# Side-chain replacements in a minibinder against a transposase N-terminal domain

A helix-borne phenylalanine, flanked by aliphatic and charged side chains, marked the site on the target, the Transposase IS111A/IS1328/IS1533 N-terminal domain-containing protein from Rhodobacterales. All structures and binding outcomes here were estimated by computation, and none was measured.

Target sequence: MNGKFSEVDRTNIIALEVSKASLTVHRLPEDQQITILKTVTAIKRLLKPASKDRTTSVICEASGGYERSVLERCFDLELPVHCAHGTQTRNFAQYLGLSTNTDAIDARMLALFAANS

Starting 66-residue minibinder: MSEETKKLLKKVKEFWKKNGLYVETEFEALEKYAKRKTLKEVKKFLRRFGDFKAGKKAEEFHEVLN

Predicted starting complex, target first:
């Protein structure tokens, strides 16, 4: 059976801006964004397909411990994750001349940070 | 978790701290993962993890895993 055709190899990035109750998810290269609840079910639904794709990278930012559930789910799925210090991402945003004032802007900035790191 | 795995994770922690990569919650999650794995499995995962996490320092990180 040869129903599968050649796929374009590309690096896929899932950037997660973590709050207490929700995740703002930004995907590259699609440049698309959604918000999901920070529940075990929602996180697994988001990440399980990505765990099958070795070209997918996950980045989040340390957020006073709110990131723990996301990190644990990534490890459960053997999905590599980079948890960045806020100072690194702030310095990157400043280098690019960006102002990060909302979850949407922060999630996109994290995705760009991962793409350029 | 085996003593060999504990030694490995201590080296990883030290490397992450030295290179500005250490986040406590991330390392705690790694420890939790490692409790259910053999040394070989942890090294294999950490090589993949280091390619992403350590960036340009990935080669140095891989030496820590040897």
């Amino acid at each position: 059976m040869n129903g599968k055709f050649s796929e374009v190899d590309r690096t896929n990035i899932i950037a997660l801006e973590v709050s207490k109750a929700s995740l703002t998810v930004h995907r590259l290269p699609e440049d698309q964004q959604i918000t999901i609840l920070k529940t075990v079910t929602a996180i697994k639904r988001l990440l399980k397909p990505a765990s099958k794709d070795r070209t997918t990278s996950v980045i989040c930012e340390a957020s006073g411990g709110y990131e723990r559930s996301v990190l644990e789910r990534c490890f459960d799925l053997e999905l590599p994750v980079h948890c960045a210090h806020g100072t690194q991402t702030r310095n990157f945003a400043q280098y690019l001349g960006l102002s990060t004032n909302t979850d949407a802007i922060d999630a996109r900035m994290l995705a760009l940070f991962a793409a350029n790191s | 978790m085996s003593e060999e795995t504990k030694k490995l994770l201590k080296k990883v922690k030290e490397f992450w701290k030295k290179n500005g990569l250490y986040v406590e919650t991330e390392f705690e999650a790694l420890e939790k993962y490692a409790k259910r794995k053999t040394l070989k499995e942890v090294k294999k995962f950490l090589r993949r993890f280091g390619d992403f996490k350590a960036g340009k320092k990935a080669e140095e990180f891989h030496e820590v895993l040897n």

Binder helices 2 and 3 surrounded that phenylalanine, target F75, while the loop preceding helix 2 reached target H85. Each mutant was made from, and compared with, the best design so far, initially the starting one. Residues are the binder's unless assigned to the target.

1. G20S/R48E/K53S replaced a loop glycine grazing target H85 and Q88, an arginine contacting target R54, P80 and the E78 backbone, and a lysine against target H82. Weaker binding was computed. E48 formed a salt bridge with target R54 but lacked arginine's other contacts, and E26 lost its hydrogen bond to target C83. These losses may have outweighed the bridge and a new backbone bond from S53 to target H82.

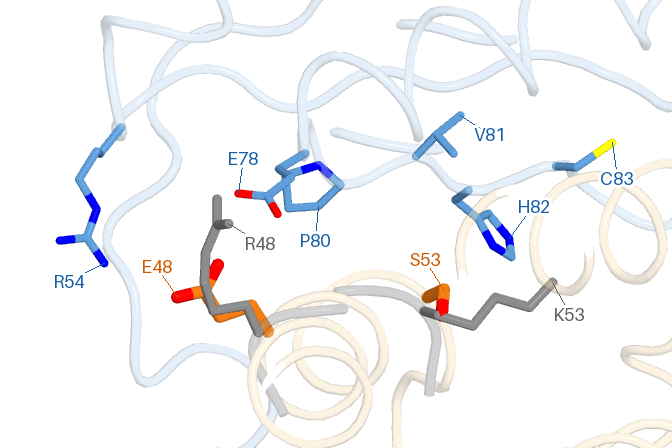
R48E/K53S near target R54, E78, P80 and H82, with old side chains gray, new ones orange and target residues blue. In every panel, a dashed line is a polar contact in that particular model; the discussion ignores those that don't recur across predictions.

2. G20A/L30R changed the same glycine and a helix 2 leucine resting on target F75. Predicted recognition was far poorer. No reliable pose emerged, but a charge against the phenyl ring was plausibly unfavorable.

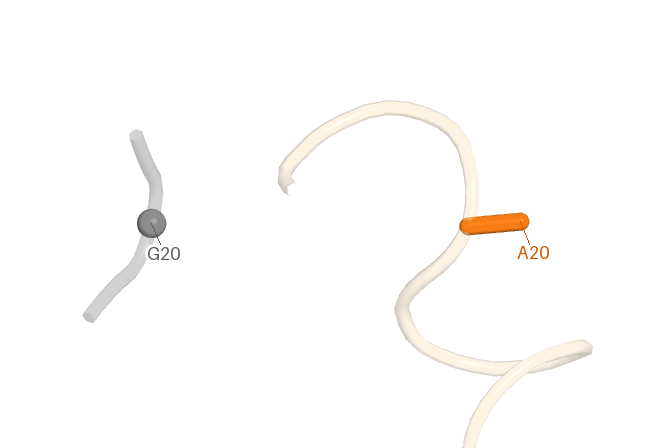
G20A, laid onto the earlier design's pose.

3. E26V/E28R/R48Q altered R48 and two helix 2 glutamates. E26 had touched target L71, F75 and C83, bonding to the last one's backbone, while E28 had paired with target R68. The modelled interaction lost much strength. The salt bridge and the hydrogen bonds from positions 26 and 48 disappeared, and R28 may have repelled target R68.

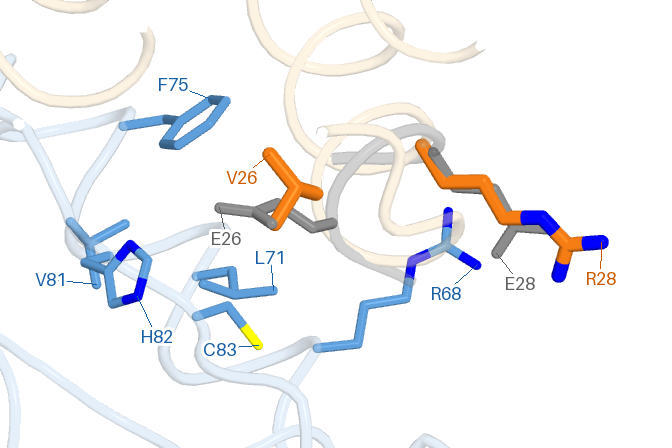
E26V/E28R near target R68, L71, F75 and C83.

4. A29F/L30M replaced an alanine against target L71, E72 and F75, and the leucine against target F75. This mutant was predicted to bind better and was carried forward. F29 additionally reached target R68, while M30 stayed on target F75. Better nonpolar packing from either replacement may have offset lost polar contacts with target E72 and E78.

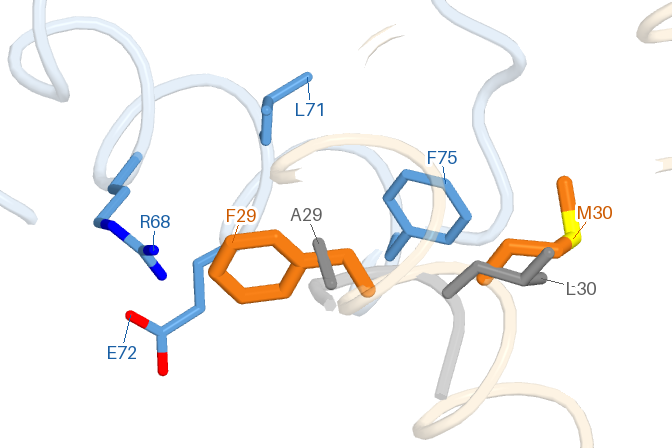
A29F/L30M near target R68, L71, E72 and F75.

5. W16F changed a helix 1 tryptophan that had no stable target contact. Carrying it, the design was expected to be a stronger binder, and the replacement was kept. F16 also stayed off the target, but Y33 regained its hydrogen bond to target E78 and F52 gained packing against target V58 and V81, although F49 and K53 lost contacts. The smaller ring probably acted indirectly, by adjusting how the helices sat.

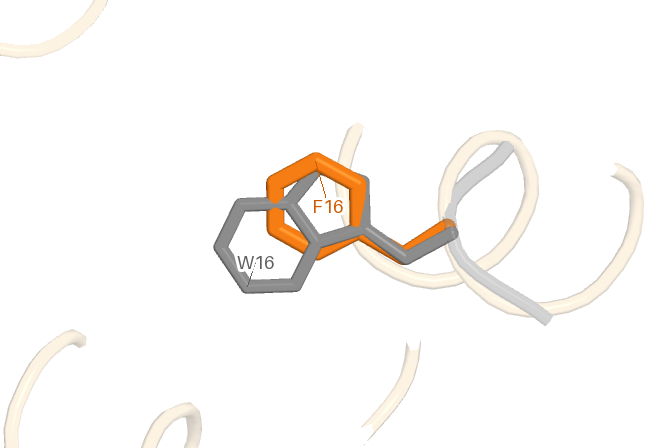
W16F in the binder.

6. L21M/F45Y/F49V replaced a loop leucine brushing target H82 and two helix 3 phenylalanines. F45 had contacted target F75, E78, L79 and P80, and F49 target F75 and V81. The resulting binder was predicted to grip far less firmly. Y45 kept only target F75 and P80, V49 scarcely reached target V81, and the loop lost its backbone bonds to target H85 and Q88. Thinner packing and a loosened loop probably both contributed.

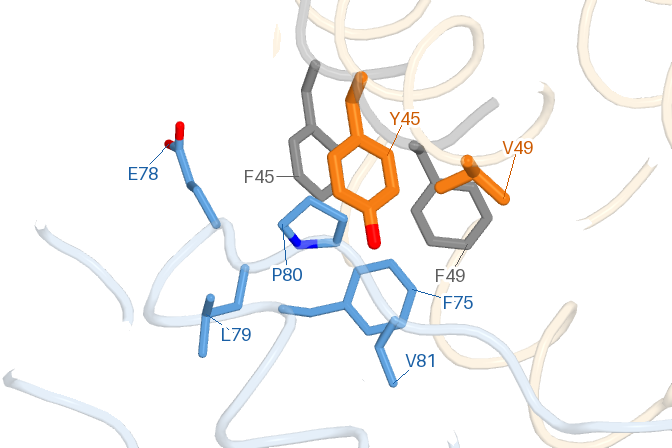
F45Y/F49V near target F75, E78, L79, P80 and V81.

7. F29A/K44A/F49V removed the ring lying on target R68, L71, E72 and F75, a noncontacting helix 3 lysine, and the ring on target F75 and V81. Tighter binding was computed, making this the best design so far. A29 lost only target R68, and V49 grazed target P80 and V81. V23, T25 and E26 gained packing on target A62, E67 and L71, respectively, suggesting that reduced bulk let the binder settle differently.

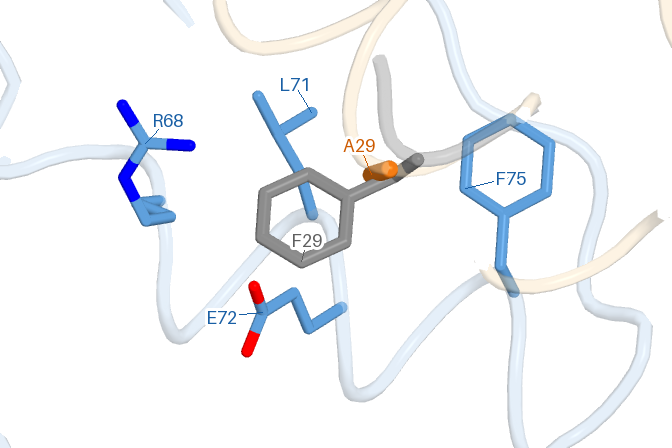
F29A near target R68, L71, E72 and F75.

8. V42L/E63K/V64I changed residues in helices 3 and 4 that lacked persistent target contacts. Modelled recognition was poorer. The new residues also lay off the interface, so direct contacts did not explain the result. Elsewhere, G20 lost its bond to target Q88, and packing by V23 and F52 shifted.

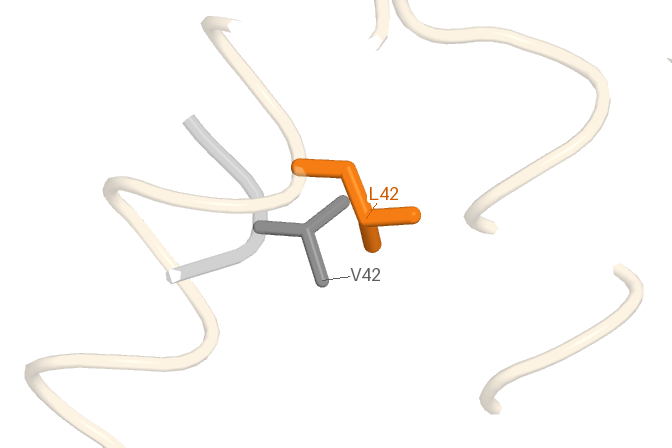
V42L in the binder.

9. A29Y/F45R replaced two residues bordering target F75, with F45 also covering target E78, L79 and P80. The predicted interaction weakened greatly, and the binder could not be placed with confidence. Arginine probably suited this largely nonpolar patch badly, though crowding by tyrosine could also have contributed.

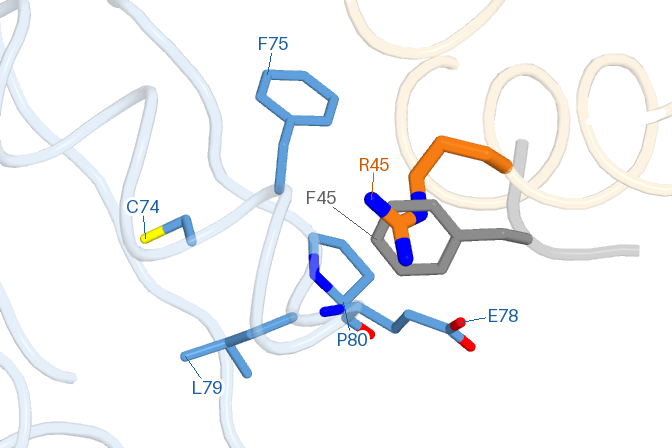
F45R near target F75, E78, L79 and P80.

10. E28L/R36K/K37D changed the salt-bridge partners of target R68, D76 and E78, respectively. The mutant was expected to bind far worse. All three bridges vanished. Leucine offered no charge, and D37 was probably repelled by the acidic target residues nearby.

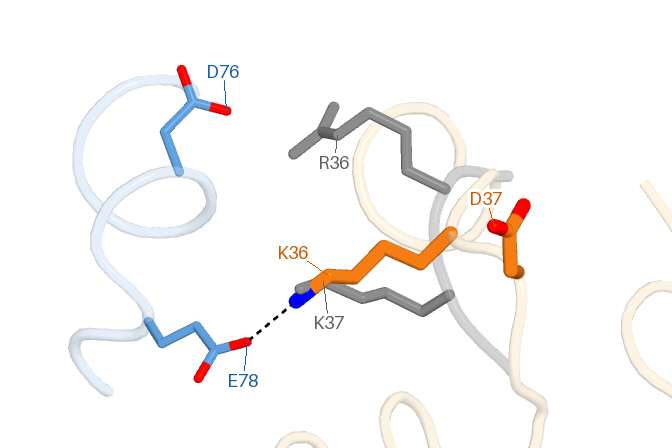
R36K/K37D near target D76 and E78.

11. E28D/A29G/M30F altered the partner of target R68 and two helix 2 residues against target F75. With these replacements, the design was modelled as a weaker binder. F30 retained target F75, but D28 and G29 hardly reached their partners. Both were probably too short here, and glycine may have destabilized the helix.

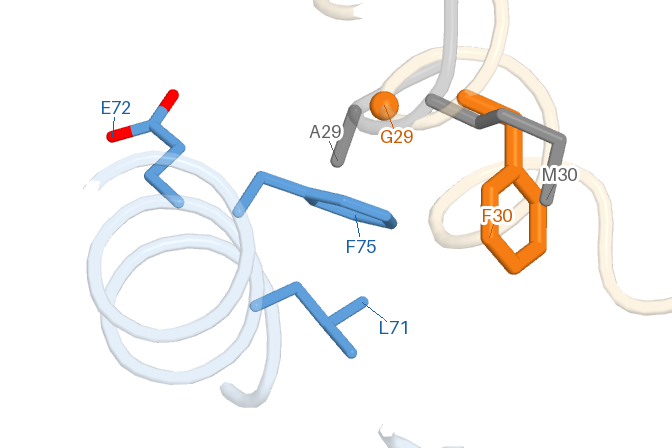
A29G/M30F near target L71, E72 and F75.

12. L21R/E26D/R48T replaced the leucine near target H82 and the side chains bonded to the target backbone at C83 and E78. It yielded a far looser predicted grip. No dependable pose was found, but the shorter D26 and T48 may have been unable to make those bonds.

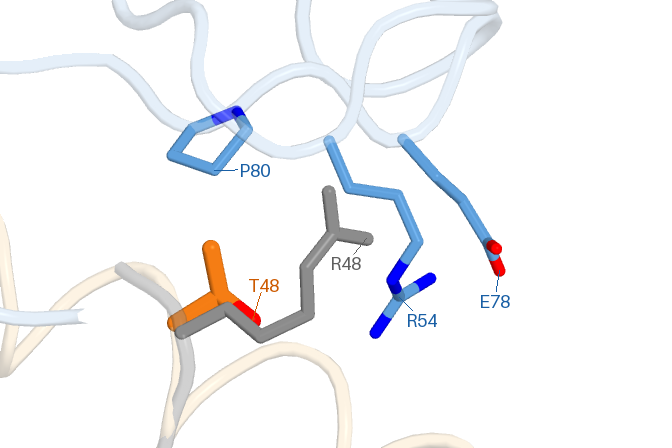
R48T, laid onto the earlier design's pose, near target R54, E78 and P80.

13. R36K/E59Y/N66Q changed the helix 2 partner of target D76 and two noncontacting residues toward the C-terminus. Computed binding was essentially unaltered, and the mutant was not adopted. K36 kept the salt bridge, suggesting that lysine could serve here when the other charge pairs were intact, unlike in mutant 10.

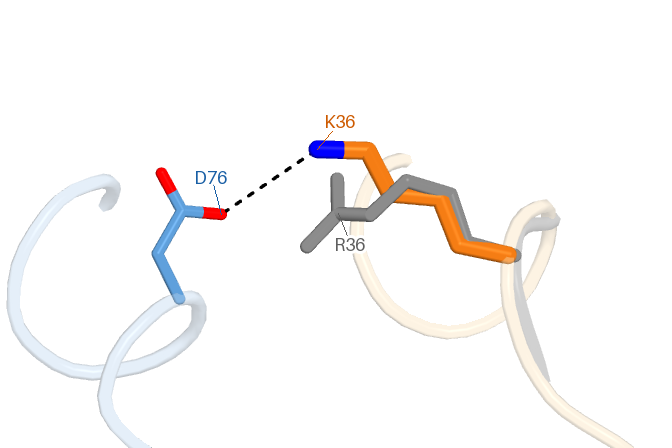
R36K near target D76.

14. E26M/E28A replaced the glutamates engaging the target's C83 backbone and R68. Recognition was predicted to be poorer. M26 lay against target F75, V81 and C83 without the hydrogen bond, and A28 formed no salt bridge. Nonpolar packing apparently did not repay the polar losses.

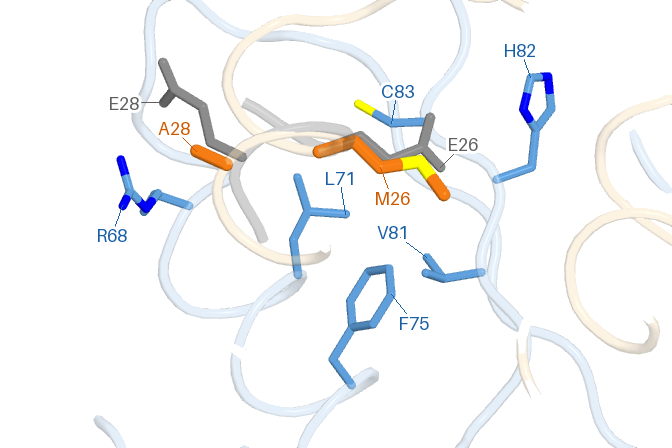
E26M/E28A near target R68, F75, V81 and C83.

15. L21F/R36L/R48A changed the leucine beside target H82 and the arginines engaging the target's D76 and E78 backbone. The computed interaction lost much of its strength. The pose was uncertain, but losing both arginines' polar contacts was a plausible cause.

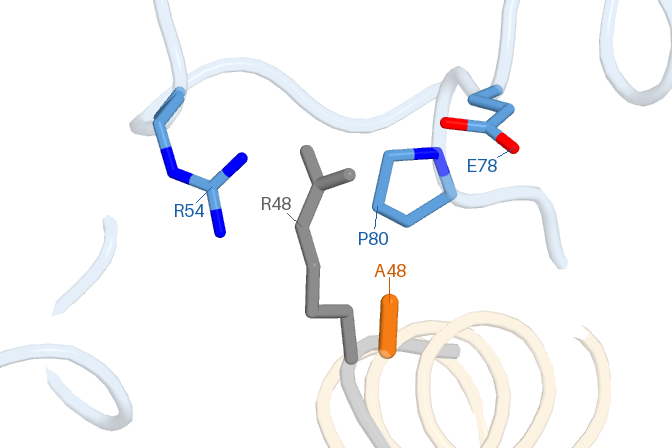
R48A, laid onto the earlier design's pose, near target R54, E78 and P80.

16. Y33F/F52R replaced a helix 2 tyrosine that touched target F75 and bonded to target E78, and a helix 3 phenylalanine among target S57, V58, I59, V81, H82 and A114. The mutant bound worse in the prediction. F33 kept only target F75, while R52 held only target S57 and approached target R10. Lost packing and charge repulsion were likely causes, alongside the loss of the loop's backbone bonds.

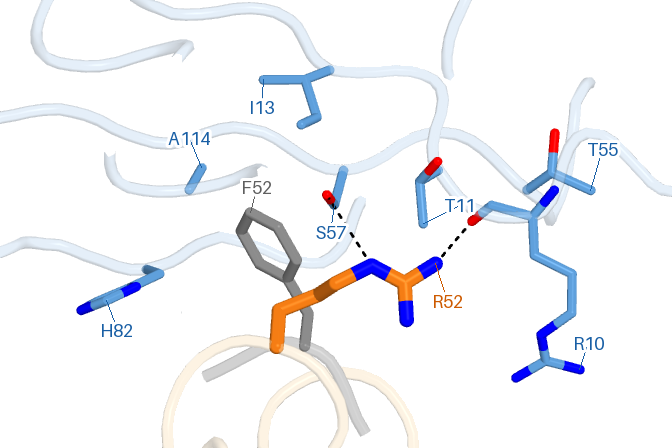
F52R near target R10, S57, H82 and A114.

17. E26F/Y33F/R48W changed the side chains hydrogen-bonded to the target's C83 backbone, E78 side chain and E78 backbone, respectively. The design was expected to be a far weaker binder. All three rings packed against the target, but those bonds were gone, as were the loop's bonds to target H85 and Q88. Aromatic surface seemed a poor substitute.

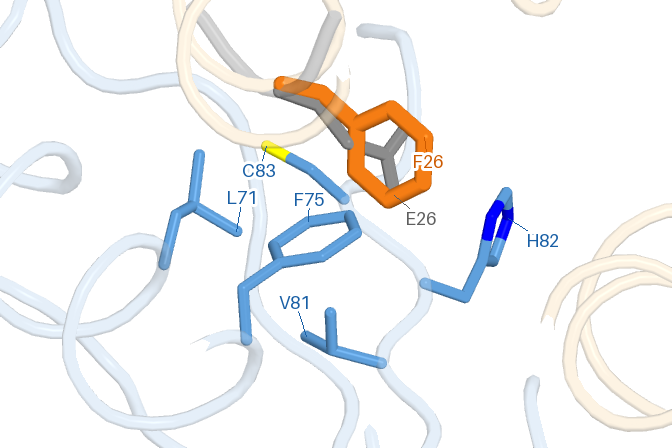
E26F near target L71, F75, V81 and C83.

18. G20M/R48E/E59K replaced the glycine bonded to target Q88, the arginine contacting target R54, E78 and P80, and a noncontacting helix 4 glutamate. The resulting binder was predicted to grip about as firmly and was not retained. The M20 backbone bonded to target H85, and E48 paired with target R54, perhaps balancing the lost contacts. Comparison with mutant 1 suggested that the accompanying residues mattered.

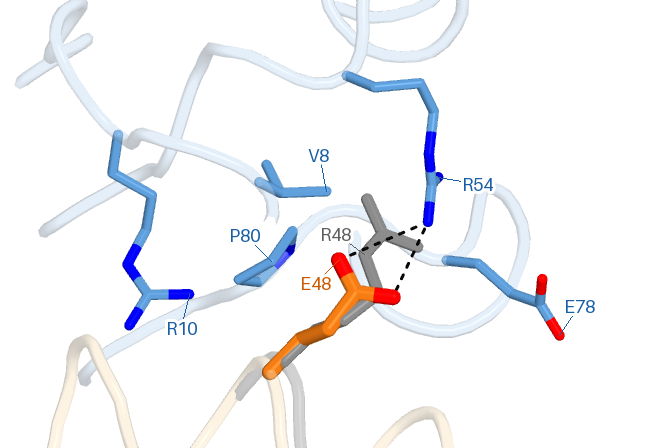
R48E near target R10, R54, E78 and P80.

19. E28D/K53L changed the partner of target R68 and the helix 3 lysine that touched and hydrogen-bonded to target H82. Much weaker binding was computed. D28 kept its salt bridge this time, whereas L53 lost contact, and G20, E26 and F52 lost target Q88, L71 and V58, respectively. This pointed toward K53L, although neither replacement was tested alone.

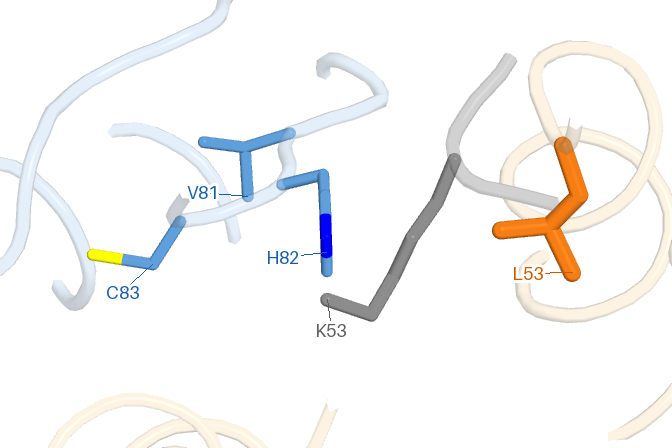
K53L near target V81, H82 and C83.

The best design overall was mutant 7, which differed from the start by W16F/L30M/K44A/F49V, position 29 having returned to alanine. Its interface was modelled with confidence, and its predicted binding was far better than the starting design's.

Final sequence: MSEETKKLLKKVKEFFKKNGLYVETEFEAMEKYAKRKTLKEVKAFLRRVGDFKAGKKAEEFHEVLN

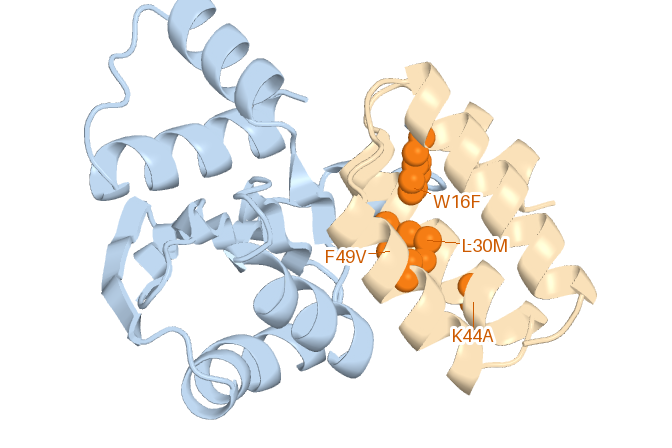
The final complex, with the target pale blue, the binder pale orange and side chains differing from the start as orange spheres.

The predictions favored uncharged packing around target F75, supplied by A29, M30, Y33 and F45, and a hydrophobic ring at position 52 against target V58, I59 and V81. More bulk was not always better: the best design had valine at 49 and, away from the interface, phenylalanine instead of tryptophan at 16, the only replacement tested alone.

Around this center, they favored polar side chains of suitable reach and charge: E26 bonded to the target C83 backbone, T25 to target E67, Y33 to target E78 and K53 to target H82. E28, K32, R36 and K37 complemented target R68, E72, D76 and E78, and the loop backbone held target H85 and Q88. Lysine at 36 and glutamate in place of R48 were each tolerated in one combination. The predictions disfavored combinations that put arginine at 30, 45 or 52, shortened E26 or made it nonpolar, broke the salt bridges, or exchanged hydrogen bonds for hydrophobic bulk.